# Substitutions in a minibinder against a fungal dUTPase

## The starting design

The starting design was a 69-residue minibinder with three helices, modelled against a dUTPase from Aspergillaceae.

Target sequence: MILSGLEVVTRQLVQNLRGATQQQPCGIDLTLRQISKWTSAATIDFDNTKRQAARTSILPFENTSHAVTLPPGAYLVDFNETVHVPRDCMGSIFARSSLWRSGVGITAGVVDAGYEGALGALMEVKNPHGVVLYRDAKLAQIVFEELSEEVEGYSGIYQASTSSVGRDGTGQTSSTQAGDTILKR

Starting binder sequence: QDESEDSYDARVERYQAYLKLLTKKSKHMSKKNRRAAIKEVIEIFRNEEDLSPEEIDRKVREVLRKYAN

Structure prediction before any mutation:
């Protein structure tokens, strides 16, 4: 079953809400905290022993307008909100319609059961004329859905994170790694 | 109300503070009453531009009293 937005707020599954209008019938709106662009390649592997995050550079909001103008391209979005996903739920992030109506896409992954931390997404500005985004603009909506059973929860490299970058690998393999559903914390 | 200095950031902080307060004060309420109280506080803040901070405080206190038992 999908949790109502009121249920999500009541259970405090999403932190650092900016206002009451973020509570929607089916979920919680997510707001723009930070836009970054990638400045290096990344390495992605099976067990994160070779993982290296791409480097990023923050695109600051203009001091007076609190806006940023984005030409066509790919960007990393960090949201204001963090989550505490119950071990019997998962989260899914969807773009708000104002984005795709403006030629802007959001791609985010599954927000695993038991995950606690920051939320982020890939933003694709496909509009050839770009987009202007304001601080705290509502970009996406997170929806929570119940699992058929309670699970052990996420224990990957982003747990308790304050940003979407995560931790780089050390060249060592552990018995538990990011990228898999973890049955134990 | 004079909102020119800190209107947006002050409103965000106020919303977060009252939501946190409501969560703490409602932990002993029934599930039904807590849900109803939070719903009503959210509605107060949906209309916050029409209300002074003092009016918001009064309305939230009324909600807390209404669902206290």
């Amino acid at each position: 079953m999908i949790l109502s937005g009121l249920e999500v707020v009541t259970r405090q599954l999403v932190q650092n809400l900016r206002g009451a209008t973020q509570q929607q019938p089916c979920g919680i709106d997510l707001t723009l905290r930070q836009i970054s662009k990638w400045t290096s390649a990344a390495t992605i592997d099976f067990d994160n022993t070779k993982r290296q995050a791409a480097r990023t550079s923050i695109l600051p909001f203009e001091n007076t307008s609190h806006a940023v103008t984005l030409p066509p391209g790919a960007y990393l979005v960090d949201f204001n909100e963090t989550v505490h996903v119950p071990r019997d739920c998962m989260g899914s992030i969807f773009a708000r319609s104002s984005l795709w109506r403006s030629g802007v896409g959001i791609t985010a992954g599954v927000v695993d059961a038991g995950y606690e931390g920051a939320l982020g997404a890939l933003m694709e500005v496909k509009n050839p004329h770009g987009v202007v985004l304001y601080r705290d603009a509502k970009l996406a909506q997170i929806v929570f859905e119940e699992l058929s059973e309670e699970v052990e929860g996420y224990s990957g490299i982003y747990q308790a994170s304050t940003s979407s970058v995560g931790r780089d690998g050390t060249g060592q393999t552990s018995s538990t790694q990011a990228g898999d559903t973890i049955l134990k914390r | 109300q004079d909102e020119s200095e800190d209107s947006y950031d002050a409103r965000v902080e106020r919303y977060q503070a009252y939501l946190k307060l409501l969560t703490k004060k409602s932990k002993h309420m029934s599930k039904k009453n807590r849900r109803a109280a939070i719903k009503e506080v959210i509605e107060i803040f949906r209309n916050e531009e029409d209300l002074s901070p003092e009016e918001i405080d009064r309305k939230v206190r009324e909600v807390l009293r209404k669902y206290a038992n």

Binder helix 1 lay mainly along target loops. Its Tyr8 hydrogen-bonded to target Asp136, and its Asp9 formed a salt bridge with target Arg135. Further along, binder Val12, Tyr15 and Gln16 covered the target segment from Asn16 to Ala20, while binder Leu19 and Thr23 met target Val9 and Gln12.

Binder helix 2 set Arg35, Ile38 and Lys39 against the target helix bearing Leu6, Glu7 and Thr10. Its Ile42 and Arg46 extended the interface towards target Ala20 and Gln23.

All structures and outcomes described here were computed, and none was checked in the laboratory. Each candidate was built on the best design so far, called the reference, and compared with it.

## p.Gln16His

The substitution p.Gln16His, in helix 1, ranked far worse than the starting design and was discarded. Glutamine had hydrogen-bonded to target Asn16 and to the backbone of target Leu17, whereas histidine only grazed them. Histidine can also form hydrogen bonds, but its rigid ring probably could not reproduce the reach and geometry of the flexible glutamine.

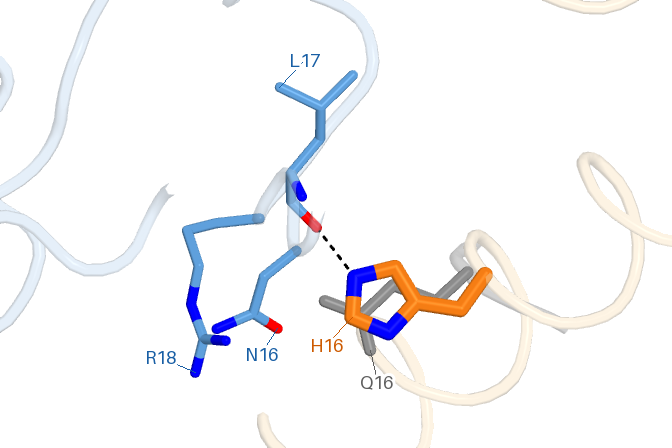
Binder p.Gln16His beside target Asn16, Leu17 and Arg18, with the old side chain in gray, the new one in orange and target residues in blue. These views use one predicted model apiece and draw its polar contacts as dashes; some don't hold up in repeat predictions, and the text doesn't count them.

## p.Tyr15Thr

Predicted affinity fell sharply with p.Tyr15Thr, also in helix 1, so the reference stood. The tyrosine ring had rested against target Gly19 and Ala20, but threonine made no lasting contact. Binder Ile42 also lost target Ala20, although binder Arg34 gained target Thr10. Glycine and alanine leave the backbone accessible to a broad ring, and threonine was probably too short to reach this surface.

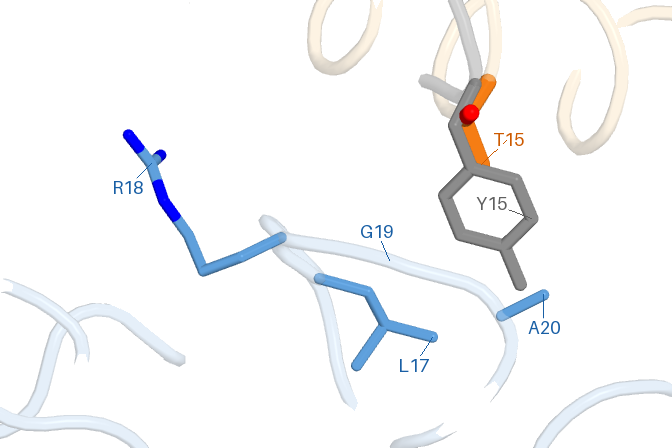
Binder p.Tyr15Thr with target Leu17, Arg18, Gly19 and Ala20.

## p.Gln16Val + p.Lys39Tyr

Combining p.Gln16Val in helix 1 with p.Lys39Tyr in helix 2 was predicted to be very harmful, and neither was kept. The candidate could not be placed reliably on the target, so its contacts were unknown. Valine lacks the amide that had bonded to target Asn16 and Leu17, and tyrosine is bulkier than the lysine that had lain against target Leu6. Either change, or both, could have been responsible.

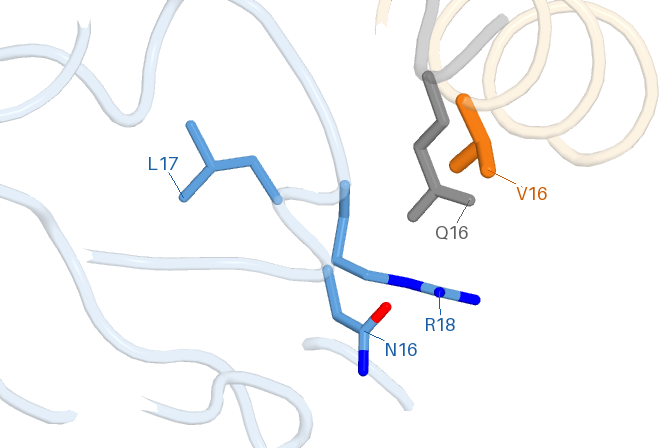
Binder p.Gln16Val near target Asn16, Leu17 and Arg18.

## p.Asp9Glu + p.Tyr15Arg

The helix 1 pair p.Asp9Glu + p.Tyr15Arg ranked about level with the reference and was not adopted. The binder, however, sat differently. Its Glu9 did not keep the salt bridge to target Arg135, and its Arg15 lay against target Leu6 and Thr10 instead of Gly19 and Ala20. Because the pose had changed, the tie said little about whether either residue suited the original site.

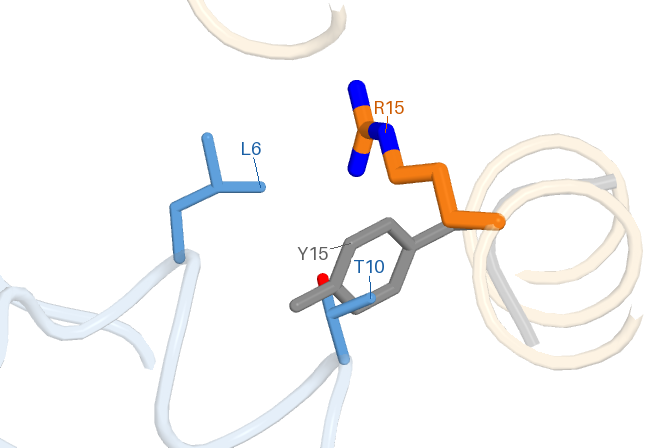
Binder p.Tyr15Arg with target Leu6 and Thr10, the old binder superimposed on the new pose.

## p.Tyr15Phe

With p.Tyr15Phe, predicted affinity rose, and the candidate became the reference. Phenylalanine kept the contacts with target Gly19 and Ala20 and added target Leu17 and Arg18, although binder Ile42 lost target Val9 and Gln23. The two rings differ only by a hydroxyl group, which is costly to bury without a partner. Removing it may have let the ring settle more fully against the loop.

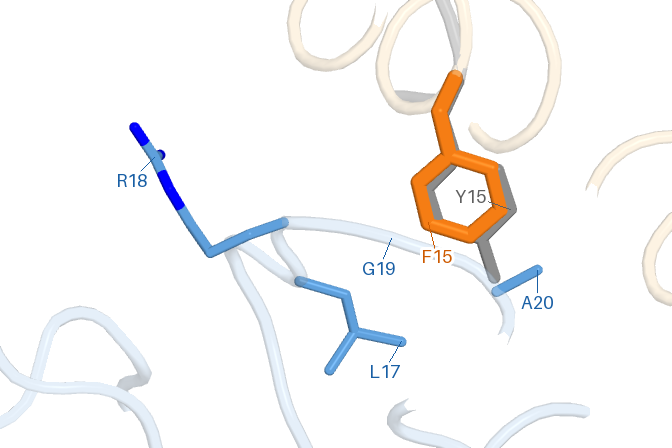
Binder p.Tyr15Phe with the target segment from Leu17 to Ala20.

## p.Ile38Val + p.Leu64Ile

The candidate carrying p.Ile38Val in helix 2 and p.Leu64Ile in helix 3 ranked better, and both substitutions joined Phe15 in the reference. Binder Ile38 had touched target Thr10, whereas the smaller valine met target Leu6, Val9 and Thr10. A shorter side chain may have allowed the helices to fit more closely. Binder position 64 had no persistent target contact before or after, but it could have affected the fold, so the gain could not be assigned to either change alone.

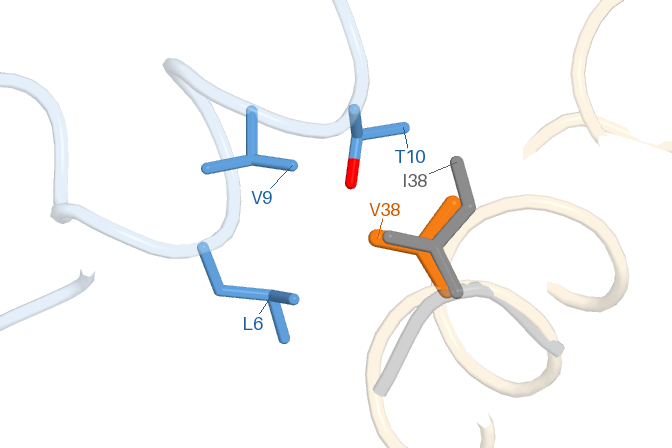
Binder p.Ile38Val facing target Leu6, Val9 and Thr10.

## p.Phe15Leu

In helix 1, p.Phe15Leu ranked far worse, and phenylalanine was retained. Leucine still reached target Leu17 and Gly19 but missed Arg18 and Ala20. Binder Ile42 also lost target Ala20, while binder Gln16 gained packing against target Asn16. Hydrophobic character alone was apparently insufficient, since a branched aliphatic chain offers less flat surface than a ring.

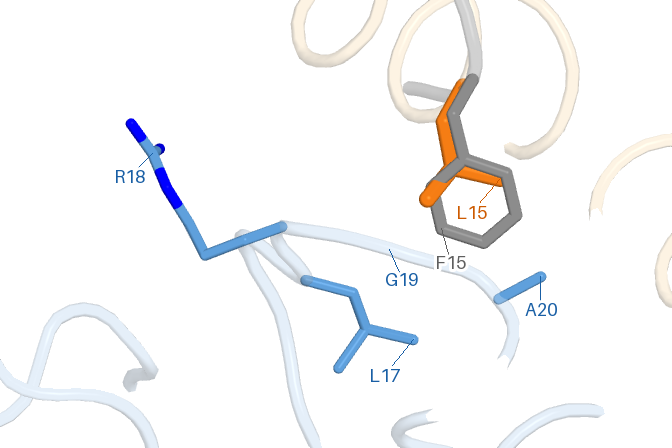
Binder p.Phe15Leu alongside target Leu17, Arg18, Gly19 and Ala20.

## p.Glu5Pro

The substitution p.Glu5Pro was predicted to be harmless but brought no gain, so it was not carried forward. Neither side chain engaged the target steadily. Proline often disrupts helices, but this position lay in a loop near the binder's N terminus, which probably accommodated it.

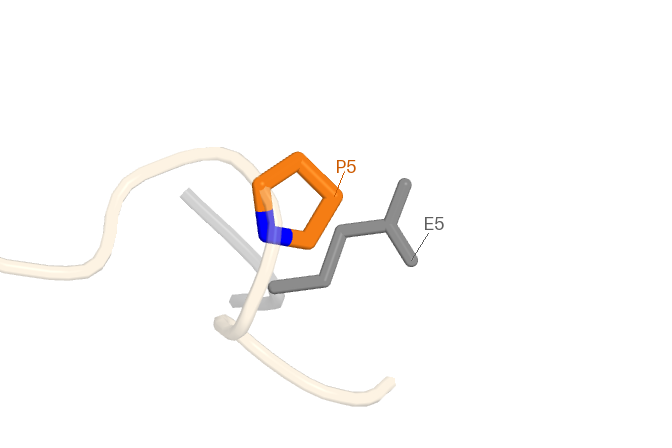
Binder p.Glu5Pro, with no target residue close enough to be drawn.

## p.Glu5Pro + p.Arg35Leu

Pairing p.Glu5Pro with p.Arg35Leu in helix 2 left predicted affinity about the same, and the reference stood. Binder Pro5 again stayed out of the interface. Binder Leu35 gave up the salt bridge to target Glu7 but packed against target Leu6, Glu7 and Thr10. Either the added packing offset the loss, or the salt bridge had contributed little, as is common for charge pairs exposed to water.

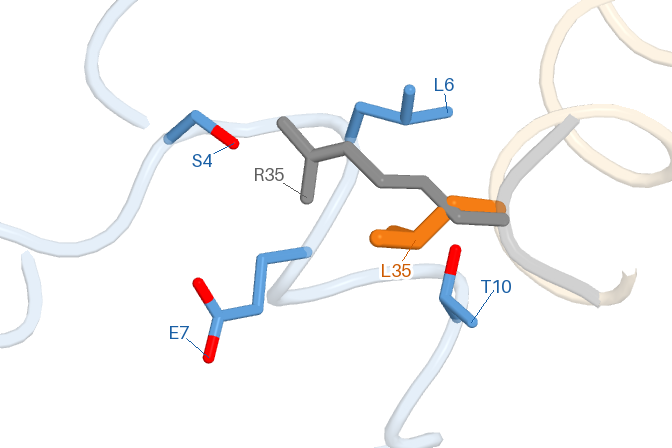
Binder p.Arg35Leu with target Ser4, Leu6, Glu7 and Thr10.

## p.Glu54Ala

The ranking hardly moved with p.Glu54Ala, which was not kept. This helix 3 position made no regular contact with the target as either residue. Alanine suits helices well, so it presumably left both fold and interface undisturbed.

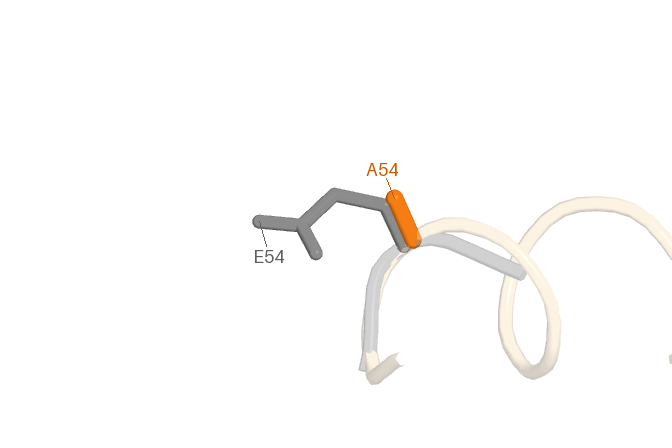
Binder p.Glu54Ala, with no target residue near enough to show.

## p.Arg46Lys

In helix 2, p.Arg46Lys was predicted to be harmless, though it did not displace the reference. Arginine had touched target Ala20 and hydrogen-bonded to the backbone of target Gln23. Lysine lost that bond and lay against target Ala20 and Thr21. The bond therefore seemed dispensable, at least when a long, positively charged side chain remained.

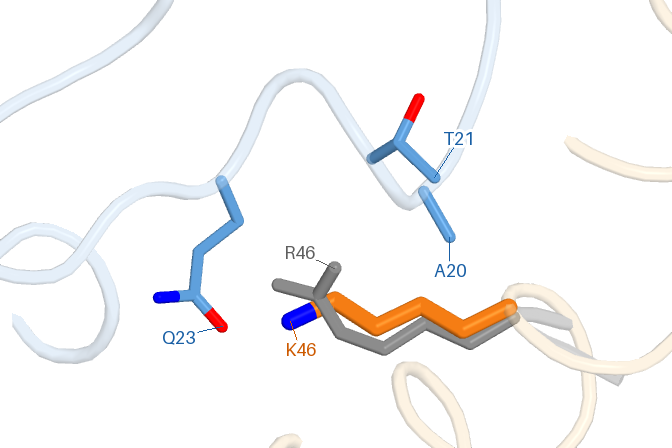
Binder p.Arg46Lys near target Ala20, Thr21 and Gln23.

## p.Val12Lys + p.Arg35His

Predicted affinity fell steeply with p.Val12Lys + p.Arg35His, in helices 1 and 2, and both were dropped. Binder Lys12 kept valine's contact with target Arg18 and added a hydrogen bond to its backbone. Binder His35 lost the salt bridge but touched target Leu6, Glu7 and Thr10, as leucine had, and binder Gln16 gained packing against target Asn16.

These contacts did not explain so large a fall. Placing a positive lysine beside target Arg18 may have been costly, but neither substitution was tried alone.

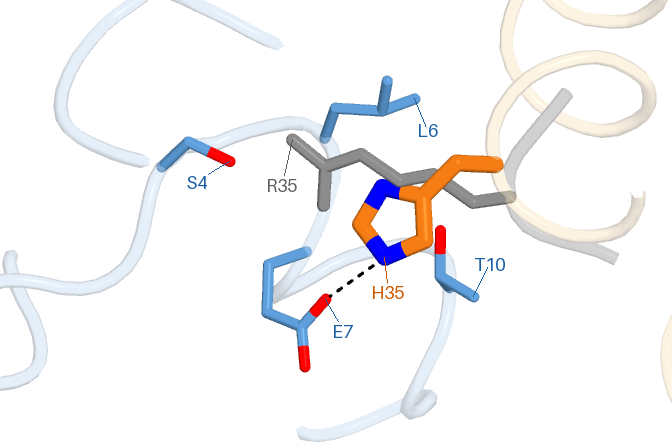
Binder p.Arg35His with target Ser4, Leu6, Glu7 and Thr10.

## p.Val38Leu

The helix 2 substitution p.Val38Leu ranked worse, so valine stayed. Leucine met the same target residues, Leu6, Val9 and Thr10, but binder Ile42, a turn away, shifted from target Ala20 to Gln23. The extra bulk may have nudged the helix out of place. This reading agreed with the earlier gain from the pair in which valine replaced the larger isoleucine.

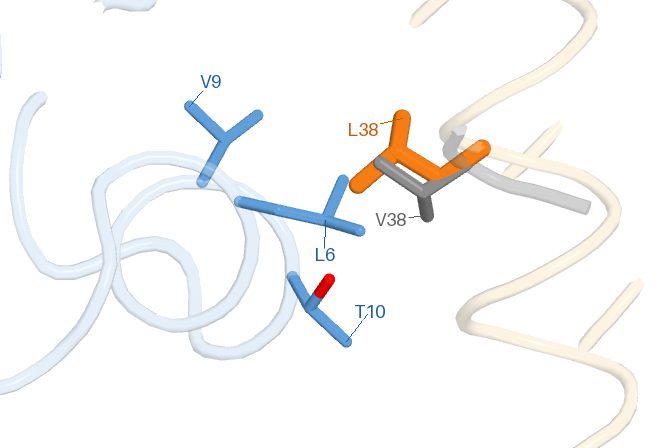
Binder p.Val38Leu facing target Leu6, Val9 and Thr10.

## p.Phe15Trp

The p.Phe15Trp candidate ranked on a par with the reference, which kept phenylalanine. Tryptophan covered the same target segment, Leu17 to Ala20, and added a hydrogen bond to the backbone of target Leu17. In binder helix 2, Ile42 and Arg46 both lost target Ala20, the former gaining target Val9 and Gln23 and the latter target Thr21. The site apparently accepted a larger ring, with gains and losses roughly in balance.

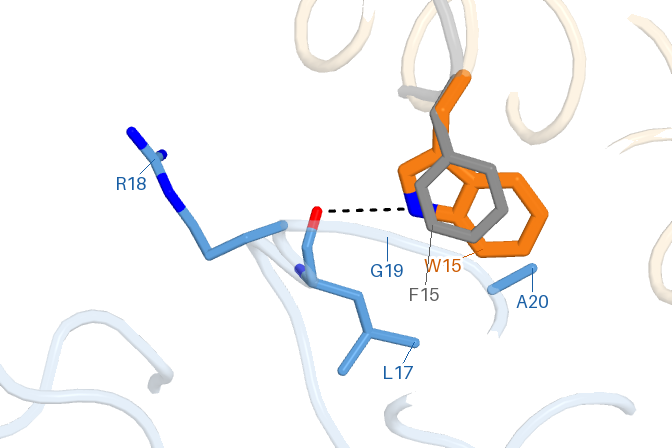
Binder p.Phe15Trp with the target segment from Leu17 to Ala20.

## p.Leu19Met + p.Lys39Gly

Together, p.Leu19Met in helix 1 and p.Lys39Gly in helix 2 had little effect on predicted affinity and were not adopted. In the reference, binder Leu19 only brushed target Leu17, and methionine made similarly faint contact with target Val9. Glycine lost most of the lysine's packing against target Leu6. Both positions seemed peripheral, although opposing effects could have cancelled.

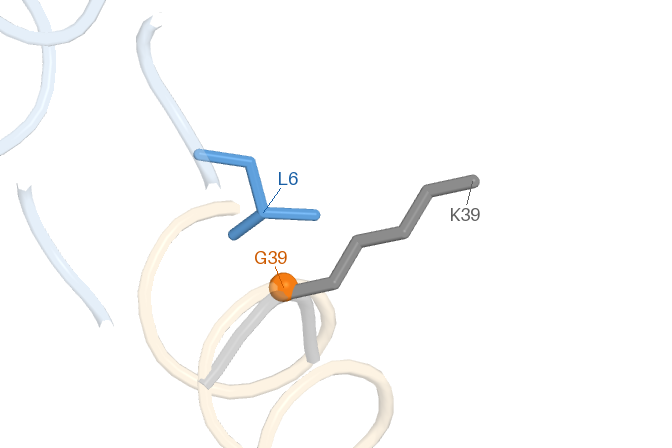
Binder p.Lys39Gly beside target Leu6.

## p.Tyr8His

Near the start of helix 1, p.Tyr8His was predicted to be neutral, leaving the reference unchanged. Histidine preserved the hydrogen bond to target Asp136 but lost tyrosine's packing there. Binder Glu5 meanwhile formed a salt bridge with target Arg135. The retained bond, perhaps helped by this new pairing, appeared sufficient.

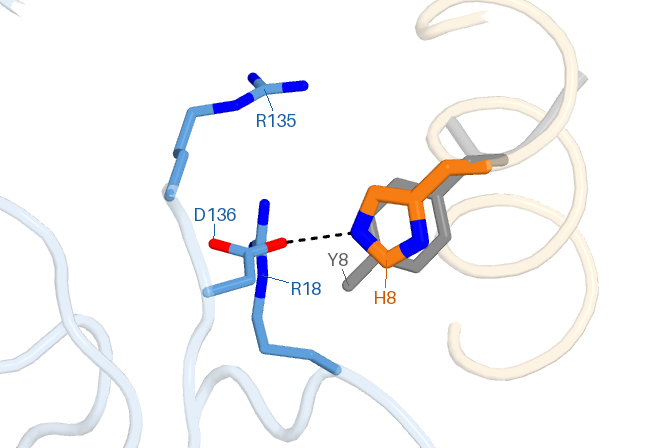
Binder p.Tyr8His with target Arg18, Arg135 and Asp136.

## The final design: p.Tyr15Phe + p.Ile38Val + p.Leu64Ile

The best design carried these three substitutions and ranked far better than the start. Its interface was predicted with confidence.

Final binder sequence: QDESEDSYDARVERFQAYLKLLTKKSKHMSKKNRRAAVKEVIEIFRNEEDLSPEEIDRKVREVIRKYAN

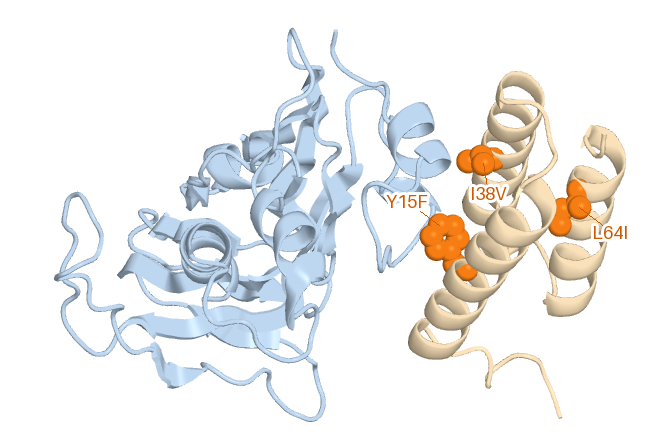
The whole final complex, with the target in pale blue, the binder in pale orange and the side chains that differ from the start as orange spheres.

## What the predictions favored

Against the target segment from Asn16 to Ala20, the predictions favored a broad aromatic ring at binder position 15 and a hydrogen-bonding glutamine at 16. Phenylalanine ranked above tyrosine, and tryptophan matched phenylalanine. Against target Leu6, Val9 and Thr10, they favored a small hydrophobic residue at binder position 38, with valine preferred to leucine.

Around this core, binder Val12 and Ile42 packed against target Arg18 and Ala20, while binder Tyr8 and Asp9 paired with target Asp136 and Arg135. There was room for variation, since binder His8, Leu35 and Lys46 each appeared in a candidate that ranked level with the reference.

The predictions argued against threonine or leucine at binder position 15, histidine at 16 and leucine at 38. They also disfavored p.Gln16Val + p.Lys39Tyr and p.Val12Lys + p.Arg35His as pairs. Overall, they appeared to reward a close fit of shape, with the bonds of binder Gln16 preserved, more than additional hydrogen bonds.